The target was a polymerase beta nucleotidyltransferase domain-containing protein from the Parcubacteria group, and the sequence used may be a single domain of it.

Target sequence: MIEEQYLTKLKSLIEQKIGKEPVKIFIYGSSLERDNFRDIDLGIEGQLSARQISELREYFEESTFPYQIDIIDFNQVSPDFKKEVLNSKMLWIKN

The starting design, a 72-residue minibinder: SLAGVEPLLEQVEAVAERLSPEDRASLEELGEALAEDWEAYKKSGKHENPVEINFRKVQKRIERFERKLEEQ

Predicted structure:
Amino acid sequence: MIEEQYLTKLKSLIEQKIGKEPVKIFIYGSSLERDNFRDIDLGIEGQLSARQISELREYFEESTFPYQIDIIDFNQVSPDFKKEVLNSKMLWIKN
Amino acid sequence: SLAGVEPLLEQVEAVAERLSPEDRASLEELGEALAEDWEAYKKSGKHENPVEINFRKVQKRIERFERKLEEQ
């Protein structure tokens, strides 16, 4: 599972870049369940444009954050996928 | 294997000497992060994923900056 120090850093990076945006952000997937995870799945709920999402991806890539961030816009996923994730382990990091 | 980390850090030093102050600072910051990840991994034997991620980031930034130098 993701260690507390990296969770704290991730929250800080998100607050710096999009802290003013009225969106909700959560972690789901293997980074909450396994020690040998590779990617952090980051779900976004709310209104970000495709440009803002691309800029956020670039922001993480240009940082020294040592995990790959997979950003998913939950306004564009199927209702079944969204339901499946909401019934799984989740960690809200921005409300 | 992790044999490539130390040669890559040496490459960071060589490339950084050729860059503008802004680009040098960018590359060196990432190189320091990789060096810290590497030392932590050598000490614990755990968490190789941070090393792999920042290794890839360093490689990409070196490639980007070397291409920029060639275009001058």
């Amino acid at each position: 599972m993701i260690e507390e120090q990296y969770l704290t850093k991730l929250k800080s990076l998100i607050e710096q870049k999009i802290g003013k945006e009225p969106v909700k952000i959560f972690i789901y997937g293997s980074s909450l369940e396994r020690d040998n995870f590779r990617d952090i799945d980051l779900g976004i709920e709310g209104q970000l444009s495709a440009r803002q999402i691309s800029e956020l991806r670039e922001y993480f890539e240009e940082s020294t954050f040592p995990y790959q961030i997979d950003i998913i816009d939950f306004n564009q996923v199927s209702p079944d996928f969204k339901k499946e994730v909401l019934n799984s382990k989740m960690l809200w990091i921005k409300n | 294997s992790l044999a490539g980390v130390e040669p890559l850090l040496e490459q960071v030093e060589a490339v950084a000497e050729r860059l503008s102050p802004e680009d040098r600072a960018s590359l060196e910051e990432l190189g320091e992060a990789l060096a810290e990840d590497w030392e932590a991994y050598k000490k614990s034997g755990k968490h190789e994923n941070p090393v792999e991620i920042n290794f890839r980031k360093v490689q990409k930034r070196i490639e980007r900056f070397e291409r920029k130098l060639e275009e001058q």

The site centred on the end of a target helix, carrying Phe60, Glu61 and Glu62, and the following loop, from Ser63 to Tyr67. The binder faced it with its second and third helices. Each step below changed the running best, the top design up to that point. Structures and outcomes alike were predictions, with no measured affinities behind them.

The first step changed the binder's leucine 30 to alanine and alanine 33 to glycine. Both had rested against the target's Thr64. With these changes adopted, the binder was predicted to bind far more loosely. No reliable bound structure emerged. Trimming both side chains probably uncovered the threonine, and glycine may also have destabilised the helix.

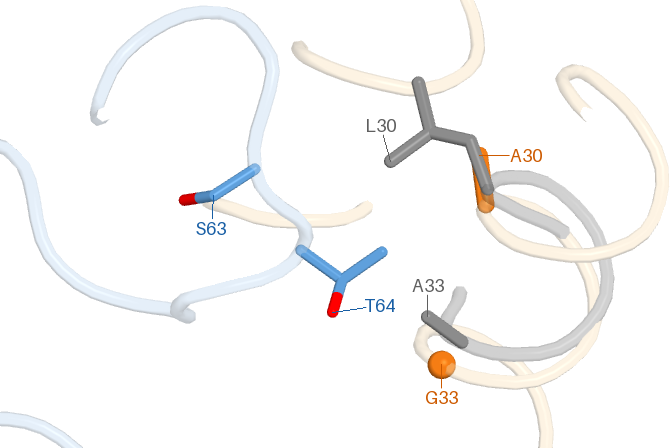
Leucine 30 to alanine and alanine 33 to glycine beside the target's Ser63 and Thr64, with old side chains in gray, new ones in orange and target residues in blue. In every panel, a dashed line is a polar contact in that particular model; only those that persist from model to model count as bonds in the text.

Next came aspartate 37 to tryptophan and arginine 61 to asparagine. The aspartate had only grazed the target's Pro66, while the arginine held the target's Glu62 by a salt bridge and a backbone hydrogen bond. Introducing the pair sharply lowered predicted affinity, and the binder could not be placed with confidence. Asparagine, short and neutral, could not supply that salt bridge, though the bulky tryptophan may have contributed.

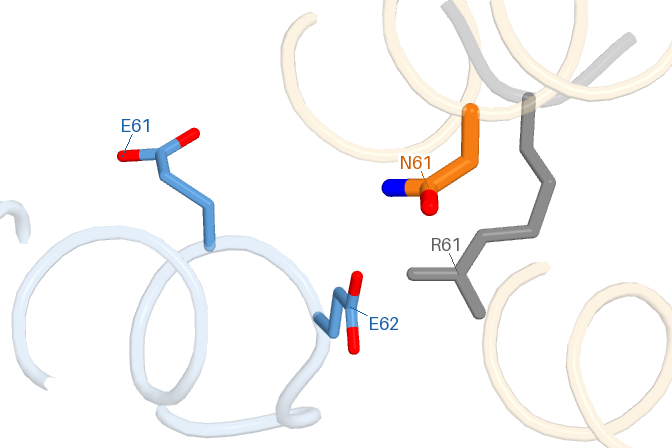
Arginine 61 to asparagine, with the target's Glu61 and Glu62.

Consider arginine 56 to histidine with arginine 61 to lysine. The first arginine had paired with the target's Glu61 and hydrogen-bonded to its Gln68, while the second gripped its Glu62. Modelled binding became much worse, with no dependable pose. Lysine kept the positive charge, so perhaps arginine's reach and branched hydrogen-bonding tip mattered, but the histidine could also have been responsible.

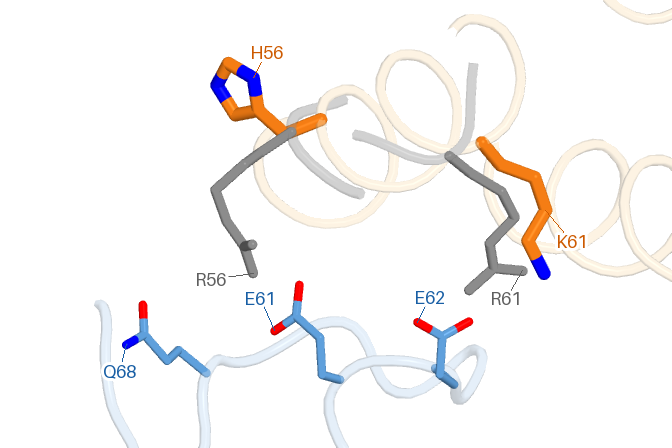
Arginine 56 to histidine and arginine 61 to lysine, near the target's Glu61, Glu62 and Gln68.

The fourth step changed lysine 46 to arginine and asparagine 54 to leucine. The lysine sat in a loop without lasting target contact, while the asparagine hydrogen-bonded to the backbone of the target's Thr64 and touched its Pro66. With these changes, the modelled binder appeared to bind far more tightly, and it became the running best. Its Leu54 packed against both target residues, while its Arg46 stayed unengaged. The contacts suggested that a hydrophobic side chain suited this patch better than a polar one, although leucine was not tried alone.

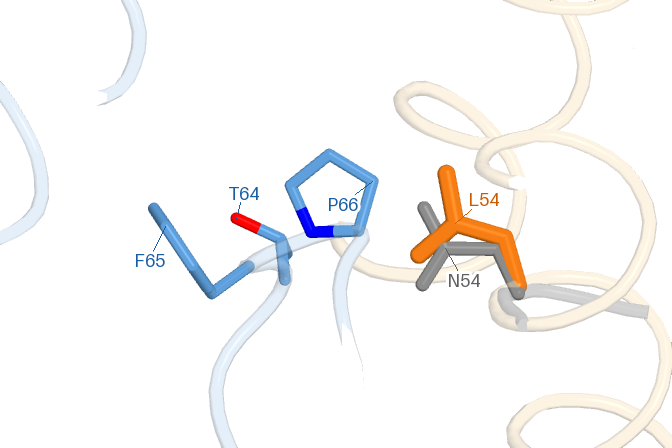
Asparagine 54 to leucine, against the target's Thr64, Phe65 and Pro66.

Alanine 33 to phenylalanine came with isoleucine 53 to leucine. The alanine had touched the target's Thr64, and the isoleucine its Pro66 and Tyr67. This variant was one to drop, with far worse computed binding and no trustworthy complex. The ring may have lacked room, or leucine's different branching may have fitted the loop poorly.

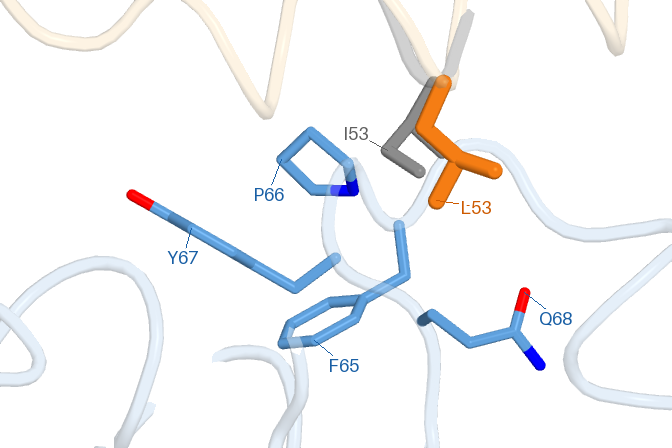
Isoleucine 53 to leucine, beside the target's Pro66, Tyr67 and Gln68.

The sixth step changed only asparagine 49 to proline, near the start of the third helix, where the asparagine had hydrogen-bonded to the backbone of the target's Arg38. The prediction was a stronger interface, and proline was carried forward. It nestled against the target's Tyr6, Pro66 and Tyr67, while the binder's Glu48 gained a hydrogen bond to the backbone of the target's Asn36. Proline is well tolerated in a helix's first turn, and its ring plausibly suited these nonpolar neighbours.

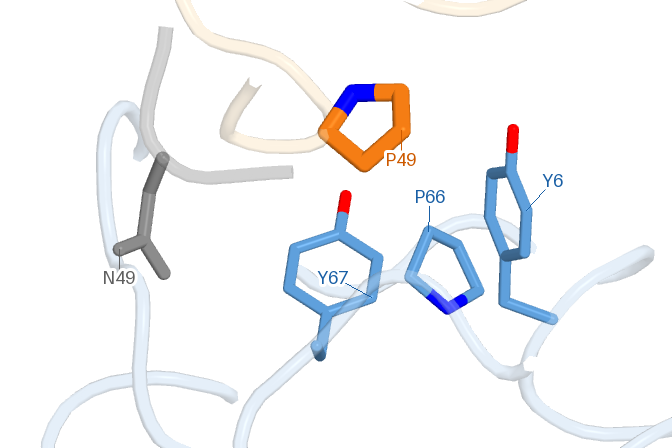
Asparagine 49 to proline, among the target's Tyr6, Pro66 and Tyr67, with the old binder overlaid on the new pose.

Then came glutamate 48 to lysine and proline 49 to tyrosine. Besides its backbone bond, the glutamate lay near the target's similarly charged Glu3 and Asp35, and the proline had the packing just described. Once both were replaced, the binder was expected to bind more loosely. Its Lys48 found no stable partner, its Tyr49 lay against the target's Phe37 and Arg38, and its Glu52 lost a salt bridge to that arginine. The rearrangement seemingly cost more than any relief from charge repulsion.

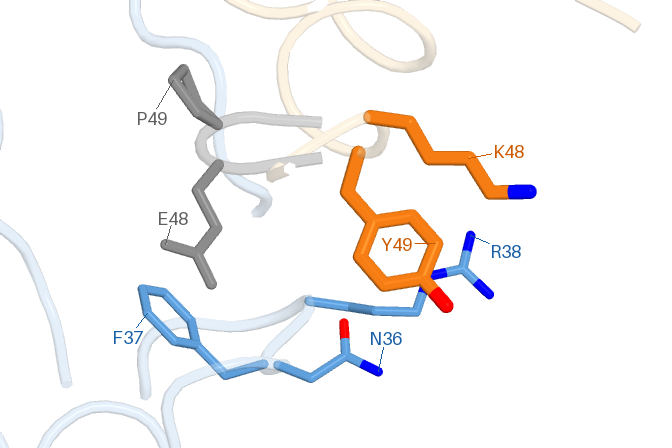
Glutamate 48 to lysine and proline 49 to tyrosine, near the target's Asn36, Phe37 and Arg38, with the old binder overlaid on the new pose.

The eighth step changed lysine 57 to glutamate and arginine 61 to tyrosine. The lysine had hydrogen-bonded to the target's backbone at Phe60, Ser63 and Phe65, next to the arginine's hold on Glu62. Introducing these changes greatly lowered computed affinity and left the pose uncertain. Backbone carbonyls at a helix end welcome a positive hydrogen-bond donor, so glutamate was probably a poor match, and tyrosine gave up a charge too.

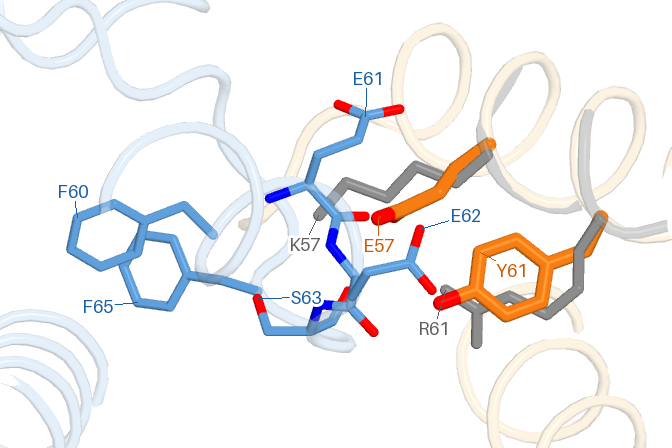
Lysine 57 to glutamate and arginine 61 to tyrosine, overlaid on the earlier pose beside the target's Phe60, Glu62, Ser63 and Phe65.

Take next leucine 54 to isoleucine and arginine 61 to glutamate. The leucine had covered the target's Thr64 and Pro66, and the arginine paired with its Glu62. Predicted binding worsened greatly, and no convincing arrangement was found. Placing an acid opposite the target's glutamate likely turned attraction into repulsion, obscuring any effect of the isoleucine.

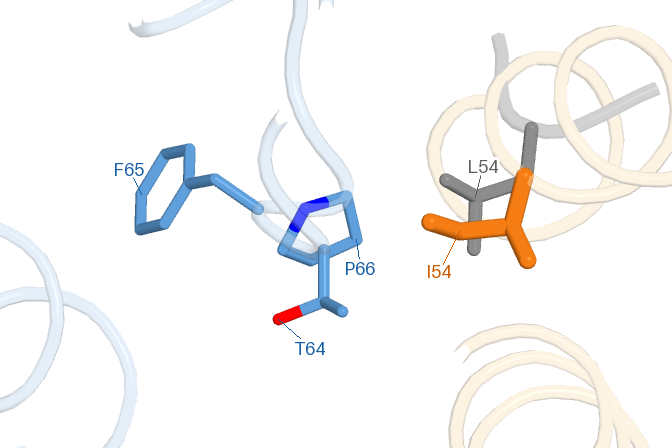
Leucine 54 to isoleucine, with the target's Thr64, Phe65 and Pro66.

The tenth step changed glutamate 52 to tryptophan and arginine 56 to isoleucine. These had formed salt bridges with the target's Arg38 and Glu61, respectively. With both replaced, the modelled binder appeared to bind far less tightly. Neither new side chain kept hold of the target, suggesting that charge pairing had been surrendered with no packing in return.

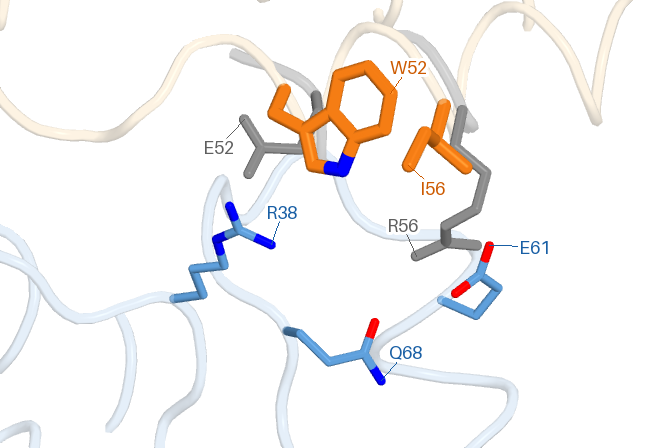
Glutamate 52 to tryptophan and arginine 56 to isoleucine, near the target's Arg38, Glu61 and Gln68.

Leucine 30 to tyrosine and alanine 33 to tyrosine revisited the pair resting on the target's Thr64. The variant was discarded, as it was predicted to bind far worse. Its placement was unresolved, but the aromatic rings probably crowded a spot where the binder's helix ran close to the target.

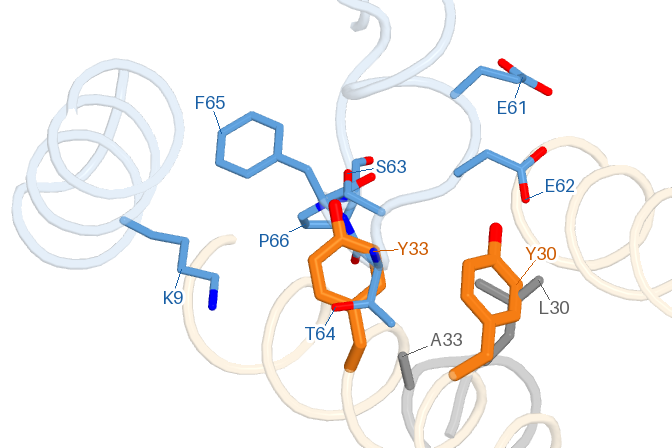
Leucine 30 to tyrosine and alanine 33 to tyrosine, overlaid on the earlier pose near the target's Lys9 and Glu61 through Pro66.

The twelfth step changed isoleucine 53 to valine and arginine 56 to glutamate. The isoleucine lay along the target's Pro66, Tyr67 and Gln68, and the arginine engaged its Glu61 and Gln68. The calculation indicated a stronger interface, and both changes entered the running best. Valine packed against the target's Arg38, Pro66 and Tyr67, while glutamate took over the salt bridge to that arginine from the binder's Glu52. Binder position 56 could apparently reach partners of either sign, which would explain why reversing its charge was tolerated.

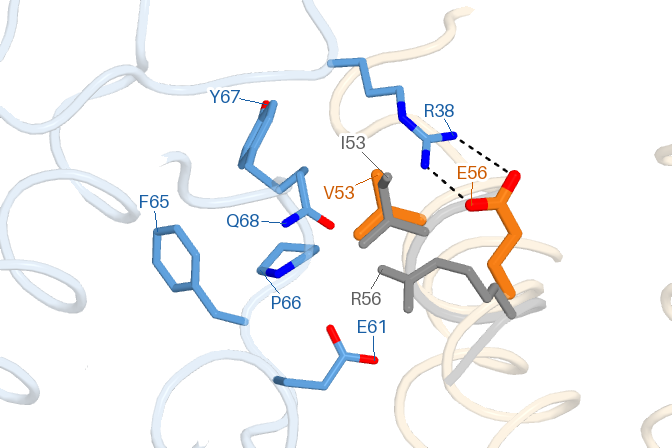
Isoleucine 53 to valine and arginine 56 to glutamate, among the target's Arg38, Glu61, Pro66, Tyr67 and Gln68.

Proline 50 to glutamate followed, together with glutamate 52 to isoleucine. The proline had leaned on the target's Arg38 and Tyr67, while the glutamate now only brushed that arginine. With this variant in place, predicted binding was looser. The binder's Glu50 hydrogen-bonded to the target's Tyr67 and touched Tyr6 and Pro66 there, and the isoleucine met the target's Arg38, though the binder's Pro49 left Tyr6. These mostly added contacts did not readily explain the decline.

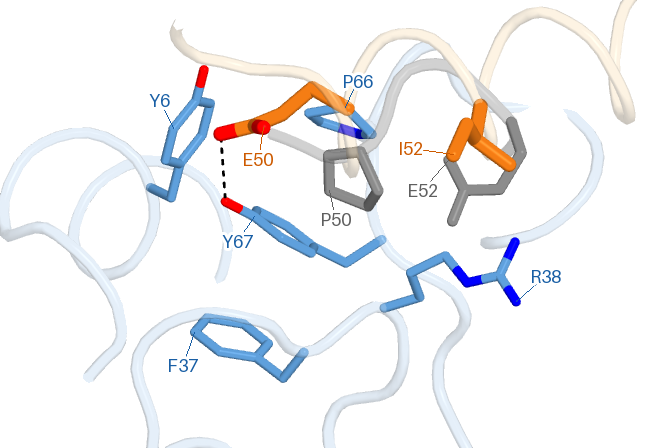
Proline 50 to glutamate and glutamate 52 to isoleucine, with the target's Tyr6, Arg38, Pro66 and Tyr67.

The fourteenth step combined leucine 30 to tyrosine with histidine 47 to leucine. The old leucine sat on the target's Thr64, and the loop histidine scarcely reached its Asn36. Introducing them lowered expected affinity. Tyrosine still touched the threonine and hydrogen-bonded to the backbone of the target's Glu62, but the binder's Arg61 lost its own bond there, and its Leu47 made no persistent contact. The tyrosine may have displaced a more useful interaction.

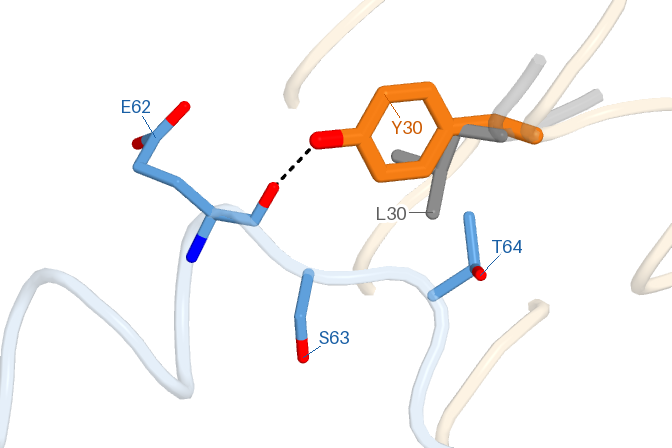
Leucine 30 to tyrosine, beside the target's Glu62, Ser63 and Thr64.

Now consider aspartate 37 to glutamate and proline 50 to glutamine. The aspartate hardly reached the target's Pro66, and the proline rested on its Arg38 and Tyr67. The pair improved modelled binding and was kept. Glutamate packed against the target's Tyr6 and Pro66 and hydrogen-bonded to that tyrosine. Glutamine bonded to the backbone of the target's Phe37 and lay against its Pro66 and Tyr67. The binder's His47 also gained hydrogen bonds to the target's Glu3 and Tyr6. Longer polar side chains plausibly bridged gaps the originals could not.

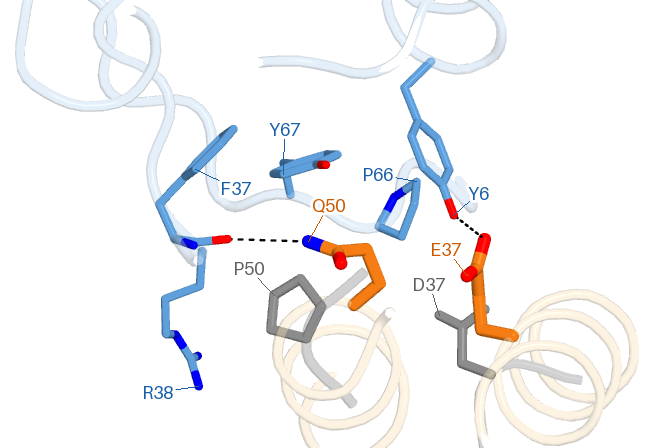
Aspartate 37 to glutamate and proline 50 to glutamine, among the target's Tyr6, Phe37, Pro66 and Tyr67.

Proline 49 to asparagine and glutamate 56 to arginine restored two starting residues. By now the proline touched the target's Asn36, Phe37 and Arg38, and the glutamate paired with that arginine. With these changes, the binder appeared in the prediction to bind about as tightly, so the running best stood. Asparagine regained its backbone bond to the target's Arg38, and arginine returned to the target's Glu61 and Gln68. Either set of contacts seemed workable in this setting, although opposing effects could have cancelled.

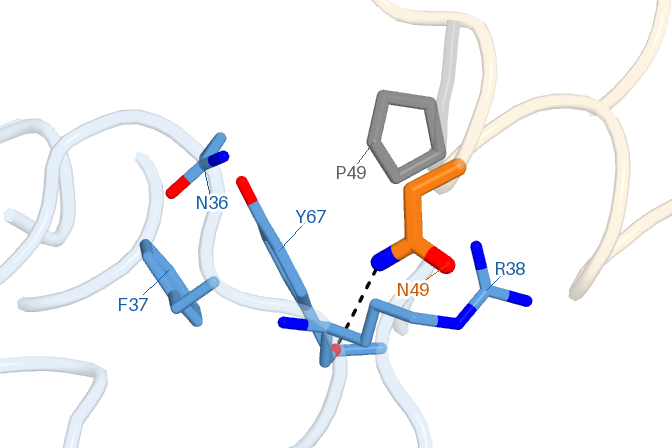
Proline 49 to asparagine, near the target's Asn36, Phe37, Arg38 and Tyr67.

The seventeenth step changed lysine 57 to isoleucine alone. The lysine still bonded to the target's backbone at Phe60, Ser63 and Phe65 and lay against its Glu61. The model indicated a far weaker interface and offered no credible bound structure. Isoleucine's side chain cannot donate hydrogen bonds, so losing that backbone anchor was the likely cause.

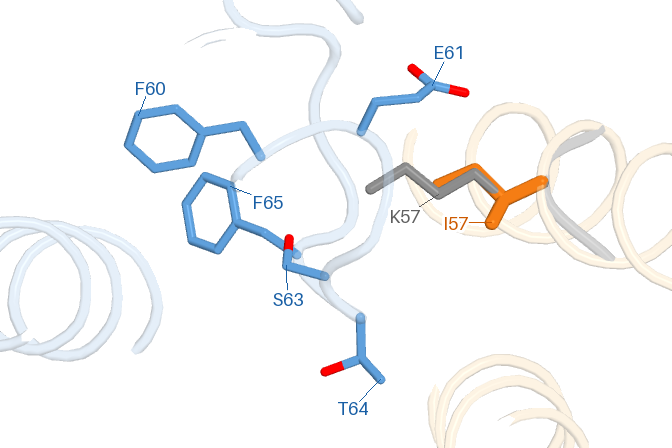
Lysine 57 to isoleucine, overlaid on the earlier pose beside the target's Phe60, Glu61, Ser63 and Phe65.

The best design overall came from the fifteenth step. It differed from the start by Glu37, Arg46, Pro49, Gln50, Val53, Leu54 and Glu56, and was predicted to bind far better, with a confidently modelled interface.

Final sequence: SLAGVEPLLEQVEAVAERLSPEDRASLEELGEALAEEWEAYKKSGRHEPQVEVLFEKVQKRIERFERKLEEQ

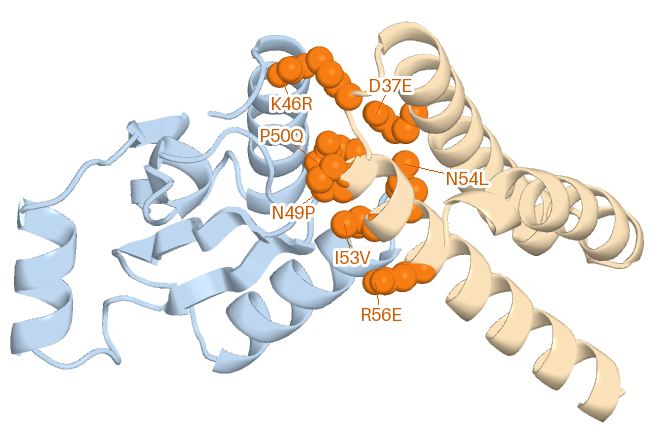
The final complex, with the target in pale blue, the binder in pale orange and side chains that differ from the start as orange spheres.

The predictions favored a binder that met the target's acidic helix end with positive side chains. The binder's Lys57, bonded to the target backbone, had the clearest support. Its Lys60 paired with the target's Glu61, and its Arg61 and Arg64 with the target's Glu62. Every variant lacking the binder's Arg61 fared far worse, though each carried a second change.

Over the target's Thr64, Pro66 and Tyr67, the predictions favored modest hydrophobic side chains, namely the binder's Leu30, Ala33, Val53 and Leu54. At the rim, the binder's Glu37, His47 and Gln50 supplied hydrogen bonds. Binder position 49 accommodated proline or asparagine, and position 56 either glutamate or arginine. The binder changes to avoid were removing the positive charge at 57 and, judging from paired changes, replacing Arg61, putting aromatic rings at 30 or 33, shrinking both of those residues, or trading the charges at 52 and 56 for hydrophobic bulk.